Q: The target is a VCBS repeat-containing protein from unclassified Candidatus Riflebacteria.

Target sequence: MKIITSALVLILTGFTTLAAQSPERSVIAELPHGKLVLERSIIPDGLAFNDRITLEQGNEAVEIFESEGRAIQQVIAEDLDGDGTSELLVQMDLGGSGGFREFELLQFKEGVYLPVWLDTGYVAGEASIADRDGSGQKRVYIQYADTEAEPQTEETAVFEFTGGTLQRVQGL

Starting nanobody, numbered sequentially along the chain: QLQLVESGGGLVQAGGSMRLSCAASGSTDESNGGWHRQAPGKQRELVAAIKDKRGGYDDSVKGRFTISRDNTKNTVYLQMNSLKVEDTAVYYCARFKVEPVHKRYWGQGTQVTVSS

Computed backbone of the complex, before any changes:
């Protein structure tokens, strides 16, 4: 065997110019109502990501989110309102040098995911969902840099799900 | 349904100035607004954003670009000064609508070309 490694490498190392390849596919989560799949396409002329989340249910697949040029960094599935169905918190990088992150929350209602919350402008923003006070209520925590403070400080915004959306928790 | 109308793009010489406008045809979140750009061969990137009363800027435009908002006209602006060839891109307005669902809307994009 003398598989021409050079020729094979050239095909495989066609980098983004070979971005006509199939989208990268990864399973994010297995939910009671379907499998969440992240698909990332690289658009050849722009090197732009077109991230999509689909919900796969048997032989059916439904696109529930498109990043529209934002890079998905993580998706957190947690039941924020206690109804047995996970909400999806999507964390995205907005590109450029500023380190800005954006977050969207999707809620499963009547067989579909609907956007119910968005917040943006978090420098180095990193989300987590936890029940930190032991109350049984999970909250969303976004840790970020406050670059307007002197000296620059690390801050945390805390949100709880109420009234059909996320509300900032005062005093935390 | 929210419609965003972008205007103000075009061709400009390096060192020049240009002002982009993004008028919204419906209720928007008055605390947010942003401008993004996408140059050929690059990922779309945030250029400037207003969150509440604070503006944030990409390092490459800080000191040269200013984002502002006129709520009486429901319009967000990007003032671009000391333009460089590297600023050539399609610029997209991003606005946030609070009802009936919380959703981000994008403009159609406006081309800014900076020639040397």
């Amino acid at each position: 065997m003398k598989i021409i490694t050079s020729a094979l490498v050239l095909i495989l190392t066609g980098f983004t110019t070979l971005a006509a390849q199939s989208p990268e596919r990864s399973v994010i989560a297995e939910l009671p109502h379907g499998k969440l799949v992240l698909e990332r396409s690289i658009i050849p002329d722009g090197l732009a990501f077109n991230d999509r989340i689909t919900l796969e249910q048997g032989n059916e697949a439904v696109e529930i989110f498109e990043s529209e040029g934002r890079a998905i960094q993580q998706v957190i599935a947690e039941d924020l309102d206690g109804d047995g169905t996970s909400e999806l918190l999507v964390q995205m990088d907005l590109g450029g040098s500023g380190g800005f992150r954006e977050f969207e929350l999707l809620q499963f209602k009547e067989g579909v995911y609907l956007p119910v919350w968005l917040d943006t402008g978090y420098v180095a923003g990193e989300a987590s969902i936890a029940d930190r006070d032991g109350s049984g209520q999970k909250r969303v925590y976004i840790q970020y840099a406050d670059t307007e403070a002197e000296p620059q400080t690390e801050e945390t915004a805390v949100f709880e799900f109420t009234g059909g959306t996320l509300q900032r928790v005062q005093g935390l | 349904q929210l419609q965003l109308v972008e205007s103000g793009g075009g061709l400009v010489q390096a060192g020049g100035s240009m002002r982009l406008s993004c008028a919204a045809s419906g209720s928007t979140d008055e605390s947010n607004g942003g401008w993004h750009r996408q140059a050929p061969g690059k990922q779309r990137e945030l250029v400037a954003a207003i969150k509440d009363k604070r503006g944030g800027y990409d390092d490459s435009v800080k000191g040269r670009f200013t984002i502002s908002r006129d709520n009486t006209k429901n319009t967000v602006y990007l003032q671009m000064n000391s333009l460089k060839v590297e600023d050539t891109a399609v610029y997209y307005c991003a606005r946030f609508k609070v009802e009936p669902v919380h959703k981000r809307y994008w403009g159609q994009g406006t081309q800014v070309t900076v020639s040397s």

A: Every structure and binding effect here is a model's prediction, presumably a sensible guess but not a measurement.

Q: What does p.Asp58Ser/p.His102Tyr, in the binder's CDR2 and CDR3, do?

A: Predicted binding is far weaker than for the parent, the best design so far. Binder Asp58 hydrogen-bonds to target Ser97 and Gly98, which the shorter serine may not reach. Binder His102 bonds to the backbone of target Val116 and rests against Trp117. The variant cannot be placed reliably, so its contacts are unknown.

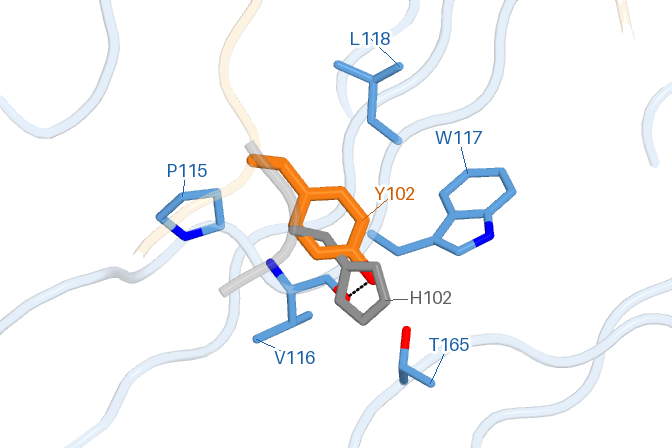
Close-up of p.His102Tyr, old side chain gray and new orange, with target residues including Val116 and Trp117 in blue. These views use one predicted model apiece and draw its polar contacts as dashes; only those that persist from model to model count as bonds in the text.

Q: And p.Arg54Tyr/p.Arg104Lys, also in CDR2 and CDR3?

A: Computed binding goes down sharply, leaving no dependable pose. In the parent, Arg54 forms a salt bridge with target Asp146, while Arg104 pairs with target Glu102 and lies against Leu118. Tyrosine removes one charge; lysine keeps the other but may miss arginine's reach and hydrogen-bonding geometry.

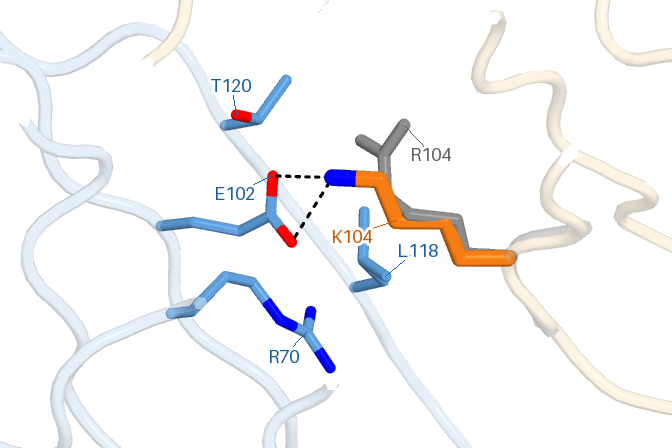
p.Arg104Lys with target Arg70, Glu102 and Leu118.

Q: What about p.Arg54His/p.Arg104Asn?

A: It is a much poorer predicted binder, with uncertain placement. Both new side chains are shorter and largely neutral, so probably neither salt bridge survives.

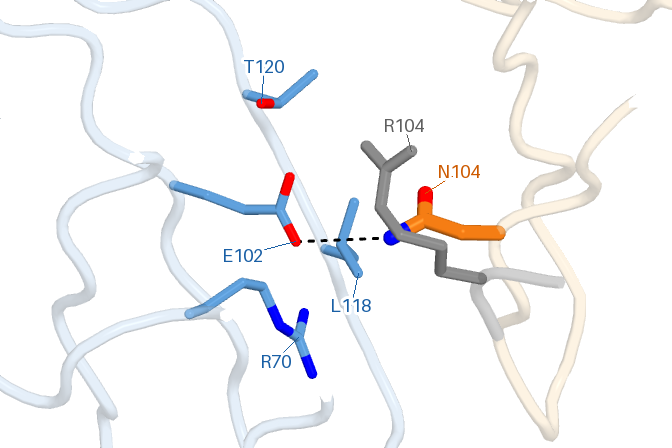
p.Arg104Asn beside target Glu102 and Leu118.

Q: How does p.Gly55Tyr/p.Arg104Lys fare?

A: It comes out far behind in the prediction. Gly55, in CDR2, only grazes target Glu148. Tyrosine might crowd or strain that loop, but with lysine also present and no trustworthy structure, the cause stays open.

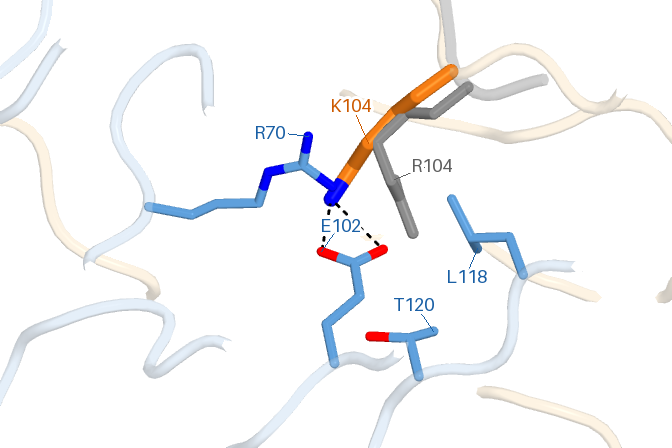
p.Arg104Lys near target Glu102, Leu118 and Thr120.

Q: And p.Asn32Ser/p.Arg104Met, which involves CDR1?

A: Predicted binding is much weaker, and the pose is unresolved. Binder Asn32 hardly meets target Thr120, so suspicion falls more on methionine, which could cover target Leu118 but offers Glu102 no charge.

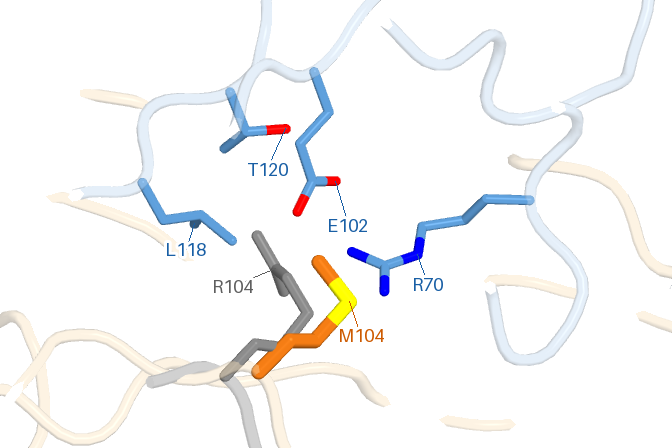
p.Arg104Met with target Arg70, Glu102 and Leu118.

Q: What happens with p.Asp58Thr/p.Arg104Leu?

A: Computed binding drops steeply. No reliable complex emerges, but the binder gives up both the carboxylate that holds target Ser97 and the positive partner of target Glu102. Either loss could matter.

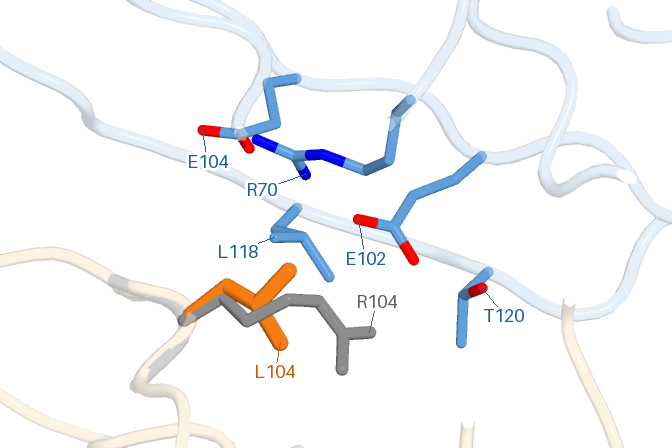
p.Arg104Leu overlaid on the parent's pose, with target Glu102 and Leu118.

Q: And p.His102Leu/p.Arg104Val, both in CDR3?

A: This is a far poorer predicted binder, without a settled position on the target. These hydrocarbon side chains cannot reproduce the hydrogen bond to target Val116 or the salt bridge to target Glu102, which may explain it.

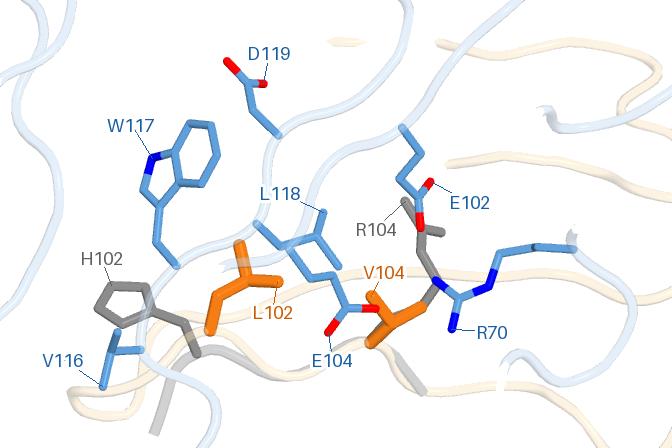
p.His102Leu/p.Arg104Val overlaid on the parent's pose, with target Glu102, Val116 and Trp117.

Q: What of p.Gly55Leu/p.Arg104Ile?

A: The prediction puts it far behind, and its contacts are uncertain. Isoleucine cannot pair with target Glu102, while leucine may restrict the CDR2 backbone near target Glu148.

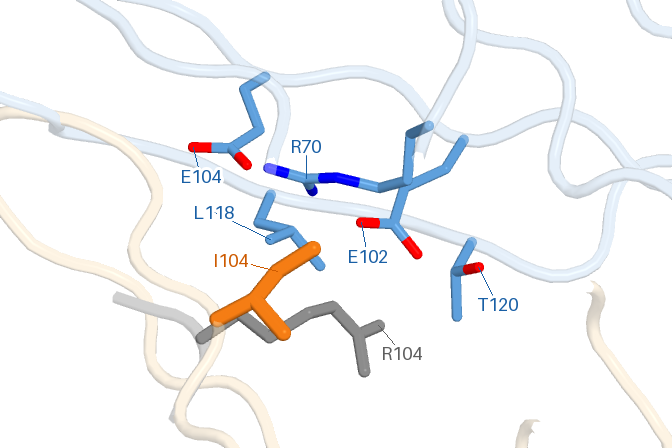
p.Arg104Ile overlaid on the parent's pose, with target Arg70, Glu102 and Leu118.

Q: How about p.Arg54Asp/p.Phe96Arg?

A: Predicted binding is far weaker, with no credible pose. Aspartate would face the acidic target Asp146 and Glu148, inviting repulsion. In CDR3, a charge replaces the ring that covers target Leu118, probably a poor match for that hydrophobic spot.

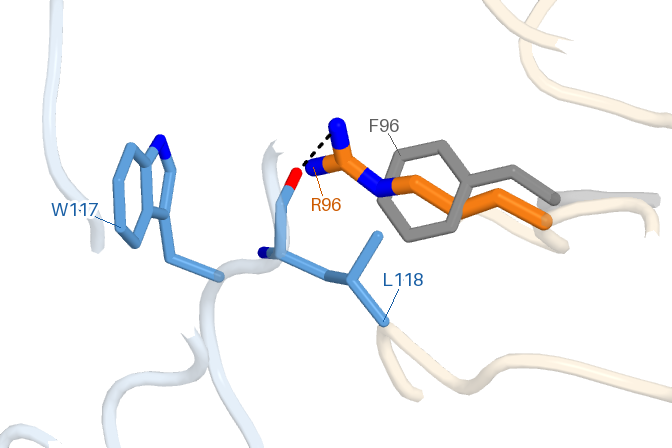
p.Phe96Arg with target Trp117 and Leu118.

Q: What does p.Val98Ile/p.His102Pro do in CDR3?

A: Computed binding goes up, and this variant becomes the parent. Binder residue 98 makes no lasting target contact before or after. Pro102 loses histidine's hydrogen bond but sits against target Pro115 as well as Val116 and Trp117, a nonpolar patch that plausibly suits its ring. Meanwhile, binder Arg54 leaves target Asp146 and Glu148 and approaches Arg168. Neither replacement can be credited alone.

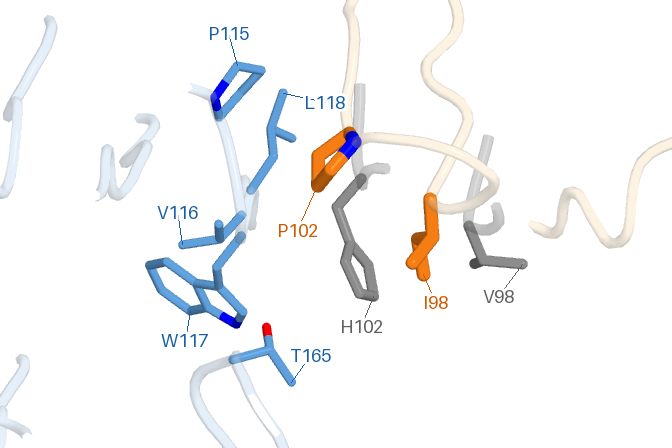
p.Val98Ile/p.His102Pro with target Pro115, Val116 and Trp117.

Q: And p.Arg54Gln/p.Asp58Tyr on this parent?

A: It is a much poorer predicted binder and cannot be positioned with confidence. Glutamine cannot keep the salt bridge that binder Arg54 now makes with target Asp119, and tyrosine may be too bulky for the target loop around Ser97.

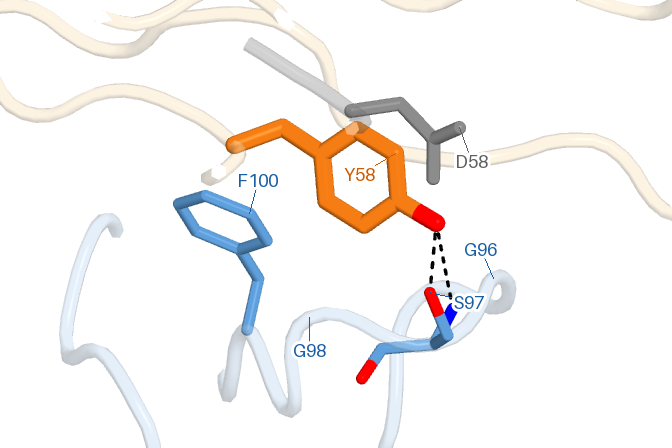
p.Asp58Tyr with target Gly96, Ser97, Gly98 and Phe100.

Q: What about p.Gly56Leu/p.Glu99Gly, in CDR2 and CDR3?

A: It comes out ahead in the prediction and is the new parent. Where Gly56 only brushes target Phe100, leucine nestles against Phe100 and Gly121, plausibly filling a gap. The pose shifts: binder Lys51 gains a hydrogen bond to the target's Thr120 backbone and contact with Gly121, and binder Trp106 regains a hydrogen bond to target Glu68. Binder residue 99 has no consistent contact either way, though glycine could contribute through loop shape.

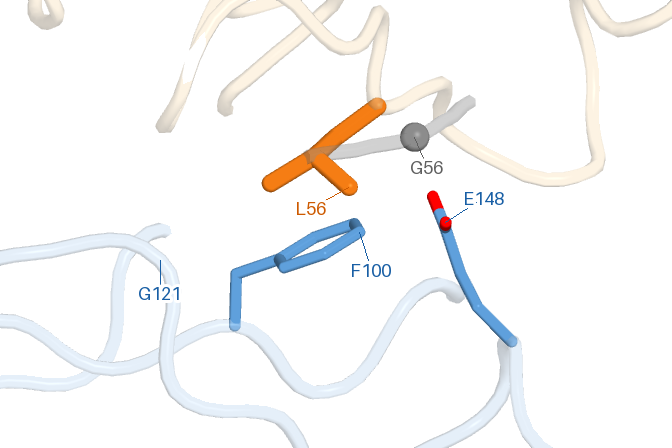
p.Gly56Leu with target Phe100, Gly121 and Glu148.

Q: How does p.Arg54Tyr/p.Asp58Ser do?

A: Computed binding goes down a long way. Tyrosine still touches target Glu148 but lacks the salt bridge arginine makes there in this parent. Serine loses the hydrogen bonds to target Ser97 and Gly98, merely skimming Phe100. Binder Trp106 also parts from target Glu68, so several losses probably add up.

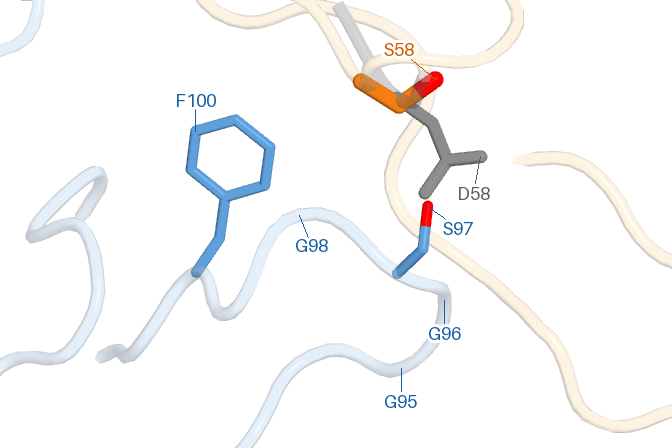
p.Asp58Ser with target Ser97, Gly98 and Phe100.

Q: And p.Arg54Lys/p.Lys103Gly?

A: Predicted binding is stronger, and both replacements are kept. Lys54 gives up the salt bridge to target Glu148 and finds no stable partner. In CDR3, Lys103 has no regular contact and glycine just grazes target Pro115, which binder Val101 no longer rests against. These contacts do not explain the gain.

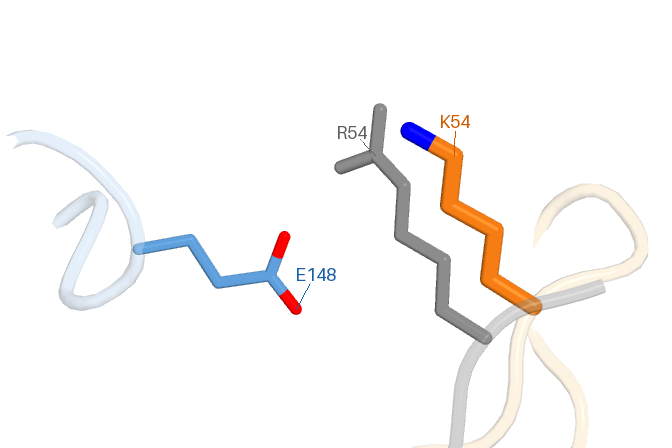
p.Arg54Lys with target Glu148.

Q: What happens with p.Leu56His/p.Arg104His?

A: It falls far behind the parent in the prediction. Binder His56 keeps contact with target Phe100 but loses Gly121, as does binder Lys51. His104 still covers target Leu118 and hydrogen-bonds to Arg70 and Glu102, but the salt bridge is gone. Reduced packing, lost charge pairing or both may be responsible.

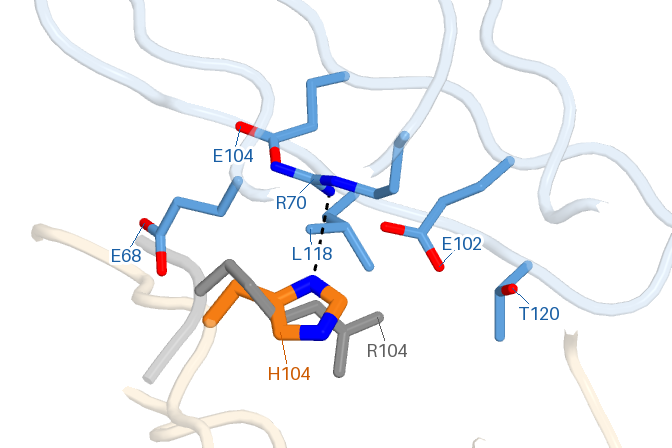
p.Arg104His with target Arg70, Glu102 and Leu118.

Q: Which design is best overall?

A: The one carrying p.Arg54Lys/p.Gly56Leu/p.Val98Ile/p.Glu99Gly/p.His102Pro/p.Lys103Gly. Its predicted binding is far stronger than the starting nanobody's, and its interface is modelled with confidence.

Final sequence: QLQLVESGGGLVQAGGSMRLSCAASGSTDESNGGWHRQAPGKQRELVAAIKDKKGLYDDSVKGRFTISRDNTKNTVYLQMNSLKVEDTAVYYCARFKIGPVPGRYWGQGTQVTVSS

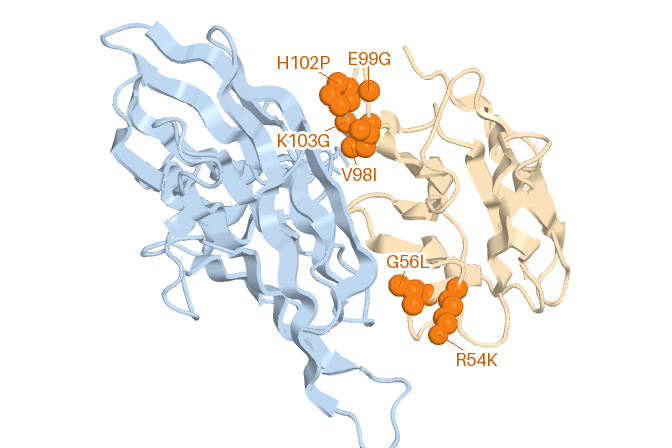
The whole final complex, target pale blue and binder pale orange, with side chains that differ from the start as orange spheres.

Q: What does this target want from a binder?

A: The predictions favor aspartate at binder position 58, accepting hydrogen bonds from target Ser97 and Gly98, and arginine at 104, reaching target Glu102 and Leu118 despite nearby Arg70. Every variant replacing either is a much poorer predicted binder, even with lysine at 104, although each also carries a second replacement.

They also favor nonpolar packing: binder Leu56 on target Phe100 and Gly121, Phe96 on target Leu118, and Pro102 on target Pro115. Unvaried binder residues supply further contacts, notably Lys51 with target Asp119 and, from the framework, His36 and Leu46 with target Leu94 and Trp106 with target Glu68.

A salt bridge from binder position 54 appears dispensable. The predictions argue against shortening or neutralizing Arg104, removing Asp58's carboxylate and, more tentatively, putting a charge in place of Phe96.